The binder covers a mostly helical patch of a gammaproteobacterial sulfurtransferase, where aromatic and aliphatic side chains lie among charged ones. It is a 77-residue minibinder that meets this surface with a four-stranded sheet, loops and a helix.

Target sequence: MNEQQASTAFDRDGFLNEPADWNETLAASIAQRDGINDLTPAHWKVLLSLREHYQRHHSPPLFRHICYVFEFERHCIEHLFPSQREPWRIAGLPNPGEETKTYM

Starting binder: QKLNILIFISRRKNSKEKSGVWQDGEHNVSYLANINGYLVIIIVYVPPSERDKKYSKEELRKIAIEIAEEIKRKLEQ

Co-folded model of the target and the binder:
Amino acid sequence: MNEQQASTAFDRDGFLNEPADWNETLAASIAQRDGINDLTPAHWKVLLSLREHYQRHHSPPLFRHICYVFEFERHCIEHLFPSQREPWRIAGLPNPGEETKTYM
Amino acid sequence: QKLNILIFISRRKNSKEKSGVWQDGEHNVSYLANINGYLVIIIVYVPPSERDKKYSKEELRKIAIEIAEEIKRKLEQ
Repeated sequence: MNEQQASTAFDRDGFLNEPADWNETLAASIAQRDGINDLTPAHWKVLLSLREHYQRHHSPPLFRHICYVFEFERHCIEHLFPSQREPWRIAGLPNPGEETKTYM
Repeated sequence: QKLNILIFISRRKNSKEKSGVWQDGEHNVSYLANINGYLVIIIVYVPPSERDKKYSKEELRKIAIEIAEEIKRKLEQ
């Protein structure tokens, strides 16, 4: 069924169900739906930092810290992405709306 | 002395990017390239706690190049 195919990769909020399935093609696909036609090196610095941090700590970092580390202006996320939700989804990380279960 | 390194290598030969792209900050470099059909992203950066130890951009780029060359050798095996 088309519904089953469409939903097997993503949950109802558009987050990837299986983080191990994440790849650069999938990241680019999600980004295009969010209005980002090309993932530049600045985008990748944010996305890869989020994934690395999550792999070590199972929690989101402060976005301002990422901006500081890579010498971007303080609100770099909002300049690179429409909002702070997009980089988390594009990075293929678990839905933060279910955070009690995900971040425990 | 401690540098942070982030490496991503795509799982399949399906990369759009064919030639290397460098993007540098004062204390970081990044390199995106297609190596043997795989997208490779290498980011080398000095954490804020280590910035009093002056790394030049040339030193950071050299580290990134060495990593890229090792990745190329492994992908060619």

Every structure and binding outcome here is a computer prediction, not a measurement. Each variant is built on, and compared with, the incumbent: the best design so far.

## Variant 1: L6R+N28E

Does L6R+N28E compromise recognition of the target?

Result: Yes, predicted recognition suffers badly.

The binder's Leu6 rests against target Leu48 and Glu52, while its Asn28 hydrogen-bonds to Lys45 and Glu71. The variant has no reliable placement, but charge beside Leu48 or repulsion from Glu71 could be responsible.

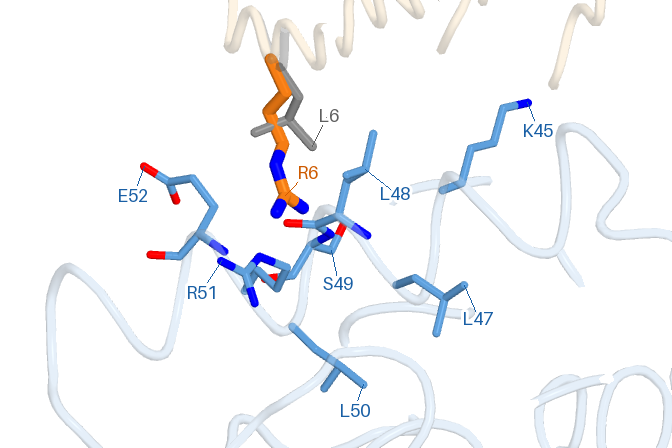
L6R, overlaid on the earlier pose near target Leu48 and Glu52, with the old side chain gray, the new orange and target residues blue. Only one of the repeated predictions is pictured each time, with dashes for its possible hydrogen bonds; the discussion ignores those that don't recur across predictions.

## Variant 2: I41T+I43L+P48W

Is binding tighter, looser or the same with I41T+I43L+P48W?

Result: Much looser, as modelled.

The binder's Ile41 contacts target Trp44 and Leu48, Ile43 meets Lys45 and Phe70, and Pro48 meets Tyr68 and Val69. No dependable pose emerges. Threonine offers less hydrophobic surface and tryptophan needs room, but the effects cannot be separated.

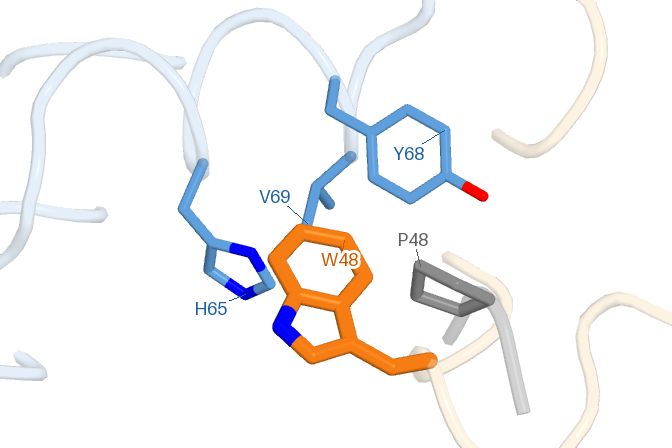
P48W, overlaid on the earlier pose near target Tyr68 and Val69.

## Variant 3: F8E+L32V+R51K

What's the binding outcome of F8E+L32V+R51K?

Result: A large predicted reduction.

The binder's Phe8 lies against target Trp22, Glu24 and Leu48, Leu32 touches Pro41, and Arg51 hydrogen-bonds to Val69's backbone. The variant's position is uncertain. Trading an aromatic ring for an acid beside Glu24 is one plausible cause.

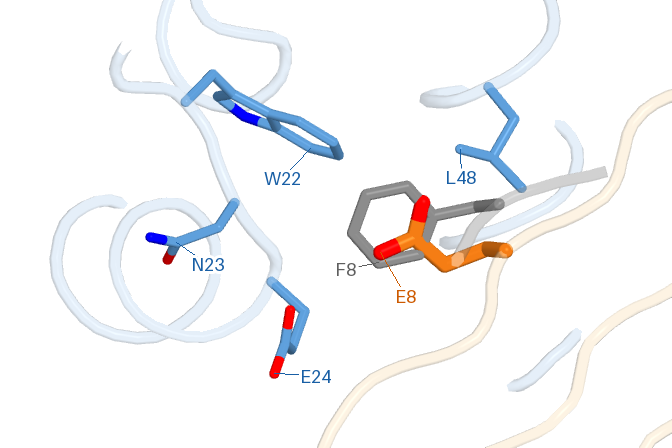
F8E near target Trp22, Glu24 and Leu48.

## Variant 4: N28G+I43H+P48L

Does N28G+I43H+P48L weaken recognition?

Result: Yes, the prediction is far weaker.

Glycine cannot make Asn28's side-chain hydrogen bonds, histidine brings polarity toward target Phe70, and leucine replaces a compact proline beside Tyr68. Without a trustworthy pose, any could be at fault.

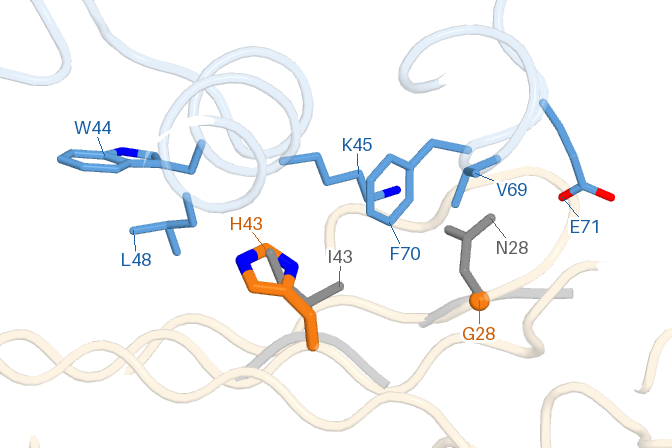
I43H and N28G, overlaid on the earlier pose near target Lys45, Phe70 and Glu71.

## Variant 5: E26R+R51E+I67T

What's the verdict on E26R+R51E+I67T?

Result: Much looser predicted binding, with no convincing placement.

The binder's Glu26 sits near target Glu71, so arginine looks attractive there. However, glutamate at 51 cannot donate Arg51's hydrogen bond to Val69 and adds acid nearby. Ile67 has no steady target contact, though replacing it might disturb the binder's fold.

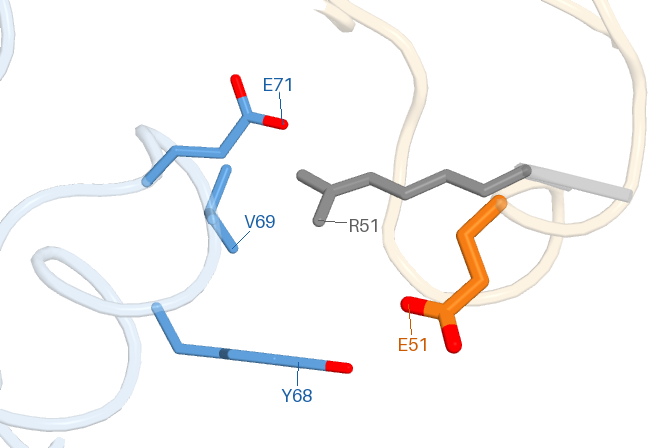
R51E, overlaid on the earlier pose near target Val69 and Glu71.

## Variant 6: F8K+N14L+N28D

How does binding respond to F8K+N14L+N28D?

Result: A steep predicted drop.

The binder's Asn14 only grazes target Glu24. The other mutations remove the ring beside Trp22 and put an acid near Glu71, making them likelier suspects, though no reliable complex is available to check.

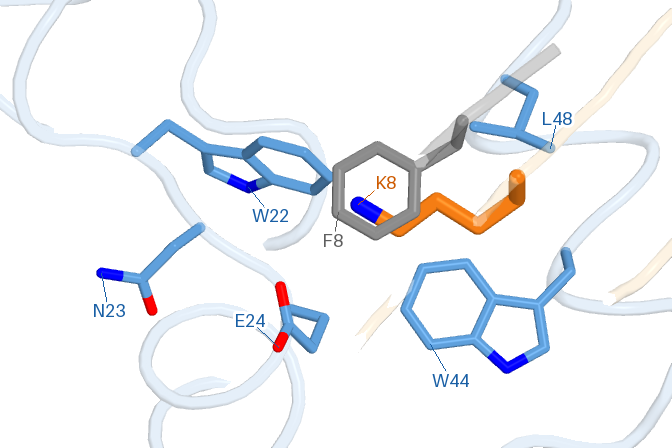
F8K near target Trp22, Glu24 and Leu48.

## Variant 7: R11I

Does R11I compromise recognition?

Result: Yes, severely, in the prediction.

The binder's Arg11 reaches from a loop to hydrogen-bond with the backbone of target Ala20, Asp21 and Trp22. Isoleucine's side chain cannot do this. A single mutation leaves the binder without a settled pose, suggesting that Arg11 is an anchor.

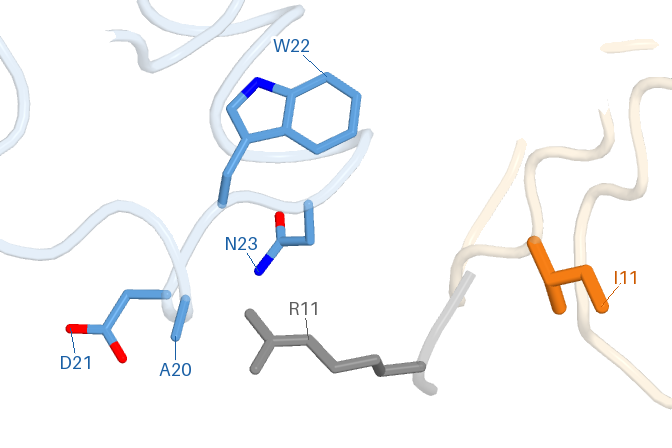
R11I, overlaid on the earlier pose near target Ala20, Asp21 and Trp22.

## Variant 8: L39F

Tighter, looser or the same with L39F?

Result: Predicted tighter, making this the incumbent.

The binder's Leu39 touches target Glu24, and the larger phenylalanine also reaches Trp44. Elsewhere, binder Ser10 gains a hydrogen bond to Glu24's backbone, Arg12 forms a salt bridge with Glu24, and Arg51 meets Glu71. The benefit may combine better packing with these adjustments.

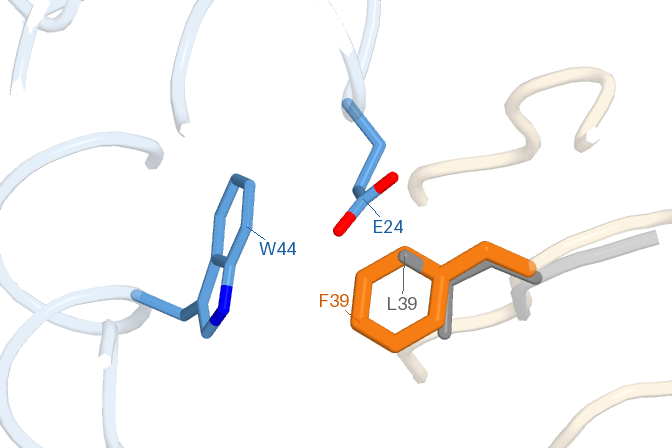
L39F beside target Glu24 and Trp44.

## Variant 9: F8Y+Q23Y

What's the binding outcome of F8Y+Q23Y?

Result: A predicted improvement, and both mutations carry forward.

The binder's Tyr8 keeps its ring against target Trp22 and Leu48, loses Trp44, and adds hydrogen bonds to Glu24's side chain and backbone. Tyr23, like glutamine, touches Pro41. Binder Asn14 now bonds to Glu24 while Ser10 and Arg12 let go, and Arg11 regains Ala20. Tyr8's hydroxyl is an appealing explanation, but neither mutation is tested alone.

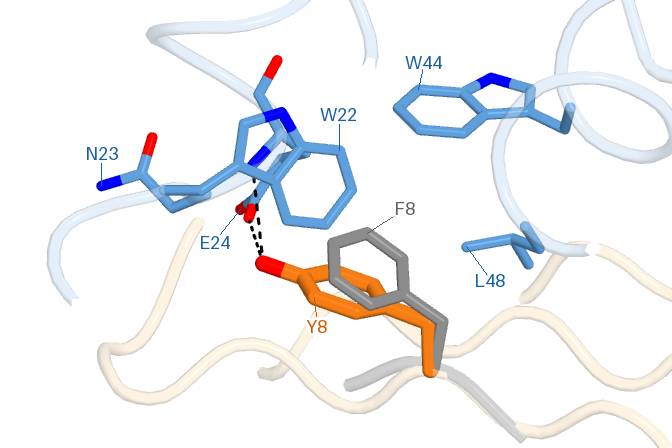
F8Y beside target Trp22, Glu24 and Leu48.

## Variant 10: F39M

Does F39M impair recognition?

Result: Yes, predicted recognition declines.

In the current incumbent, binder Phe39 contacts only target Glu24, whereas methionine reaches Trp44 too. The contacts do not explain the loss.

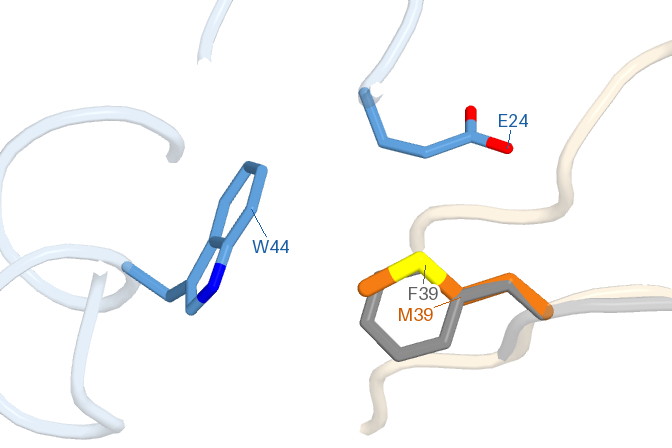
F39M beside target Glu24 and Trp44.

## Variant 11: H27Y+R51W

What's the verdict on H27Y+R51W?

Result: Looser, as computed.

The binder's Tyr27 keeps the backbone hydrogen bond to target Glu71 but lacks histidine's side-chain bond. Trp51 lies against Tyr68, Val69 and Glu71, giving up arginine's bond to Val69. Binder Arg11 and Asn14 also lose bonds, while Ser10 and Arg12 return to Glu24. Extra packing apparently fails to repay the polar losses.

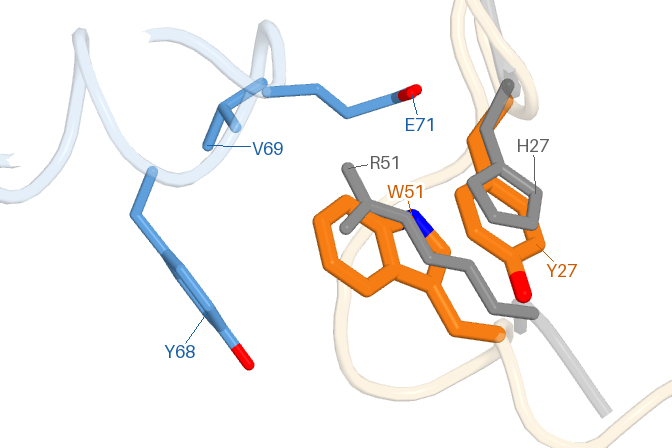
R51W and H27Y near target Tyr68, Val69 and Glu71.

## Variant 12: Y23V+S30L+F39M

What does Y23V+S30L+F39M do to binding?

Result: A predicted improvement, and this becomes the incumbent.

The binder's Ser30 merely brushes target Lys45, while leucine settles against both Lys45 and Pro41. Val23 still touches Pro41, binder Leu32 leaves it, and Leu6 gains Ser49. Met39 again reaches Trp44. Since F39M alone scored as a loss, the other mutations probably offset it or change its setting.

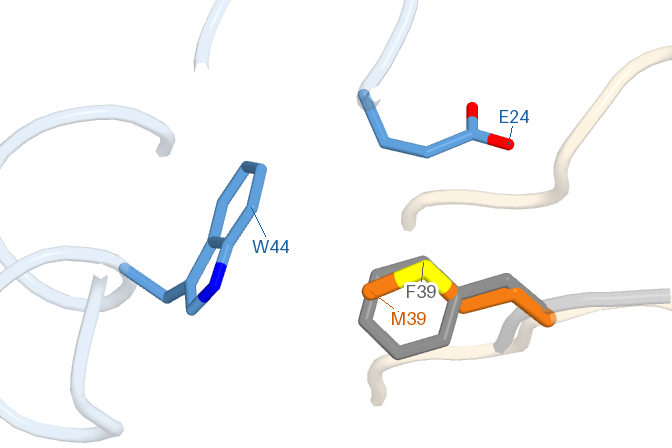
F39M beside target Glu24 and Trp44.

## Variant 13: N28Q+L30I

Does N28Q+L30I compromise recognition?

Result: Yes, predicted recognition falls sharply.

The binder's longer Gln28 trades asparagine's hydrogen bond to target Lys45 for one to Phe70's backbone. Ile30 keeps leucine's partners, but binder Arg11 loses its bond to Trp22 and Leu6 loses Ser49. These conservative swaps may shift how the whole sheet sits.

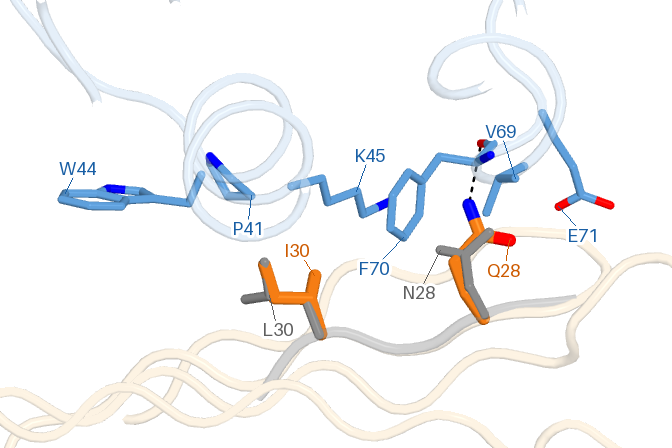
N28Q and L30I near target Pro41, Lys45 and Phe70.

## Variant 14: L30S

Tighter, looser or the same with L30S?

Result: Predicted looser.

Restoring serine to the binder removes the contact with target Pro41 and most of that with Lys45. Binder Arg11 and Arg51 also lose bonds to the backbones of Trp22 and Tyr68. This reversal isolates Leu30's contribution, which probably comes from covering proline's ring and lysine's hydrocarbon stem.

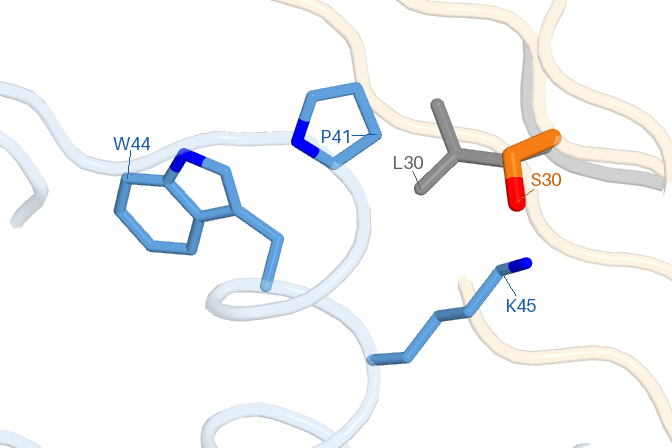
L30S near target Pro41 and Lys45.

## Variant 15: L6M+N14L

What's the binding outcome of L6M+N14L?

Result: A large predicted reduction.

The binder's Met6 keeps leucine's contacts and adds target Phe70. Leu14, however, loses the hydrogen bond to Glu24, and Arg11 loses its bonds to Ala20 and Trp22. Disruption of that loop is a plausible cause, though methionine may contribute.

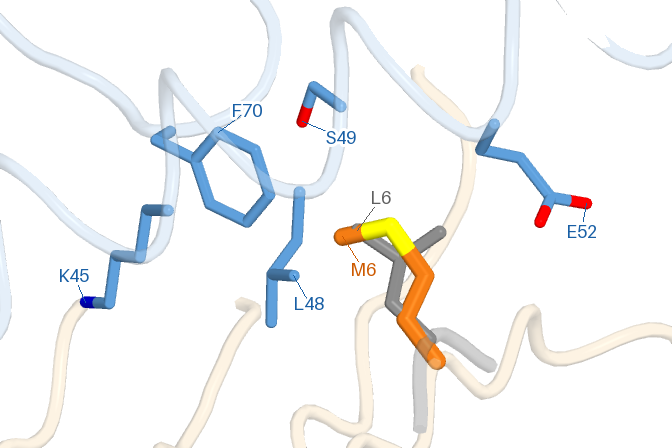
L6M near target Leu48, Glu52 and Phe70.

## Variant 16: H27Y

Does H27Y hurt recognition?

Result: No, predicted recognition is about the same, and the incumbent stays.

The binder's Tyr27 still lies against target Glu71 and keeps the backbone hydrogen bond. Losing histidine's side-chain bond, and Arg51's bond to Tyr68, seems to cost little. That points toward R51W in variant 11, although the background differs.

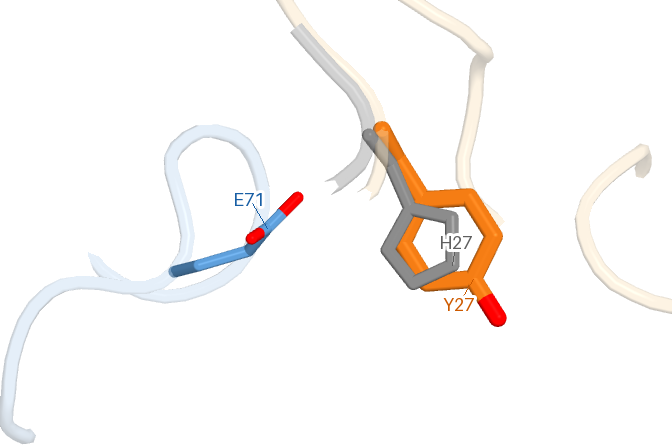
H27Y beside target Glu71.

## What this target wants

The best design is variant 12, carrying F8Y+Q23V+S30L+L39M relative to the start. It is predicted to bind far better, with a confidently modelled interface.

Final binder: QKLNILIYISRRKNSKEKSGVWVDGEHNVLYLANINGYMVIIIVYVPPSERDKKYSKEELRKIAIEIAEEIKRKLEQ

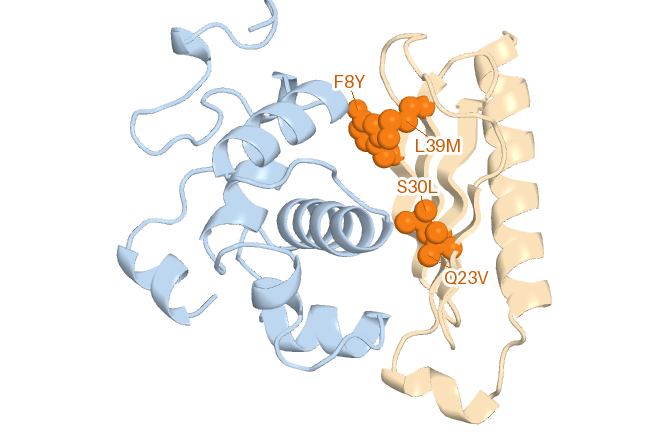
The final complex, with the target pale blue, the binder pale orange and side chains that differ from the start as orange spheres.

The predictions favor a hydrophobic sheet face. Binder Leu6, Ile41 and Ile43 cover target Leu48, Leu30 covers Pro41 and Lys45, and Tyr45 and Pro48 lie along Val69. Position 8 suits an aromatic ring, with tyrosine also bonding to Glu24. At 39, phenylalanine beats leucine and methionine in direct comparisons, although the best design carries methionine.

Around that face, the predictions favor hydrogen-bond donors: binder Arg11 to the backbone of target Ala20 and Trp22, Asn14 to Glu24, Asn28 to Lys45, and Arg51 to the backbone of Tyr68 and Val69, with a salt bridge to Glu71. Position 27 accepts histidine or tyrosine.

The clearest changes to avoid are stripping Arg11 of its polar group and shrinking Leu30 to serine. Charges at 6 or 8, and replacements of Asn14, Asn28 or Arg51, also accompany predicted losses, but only ever alongside other mutations.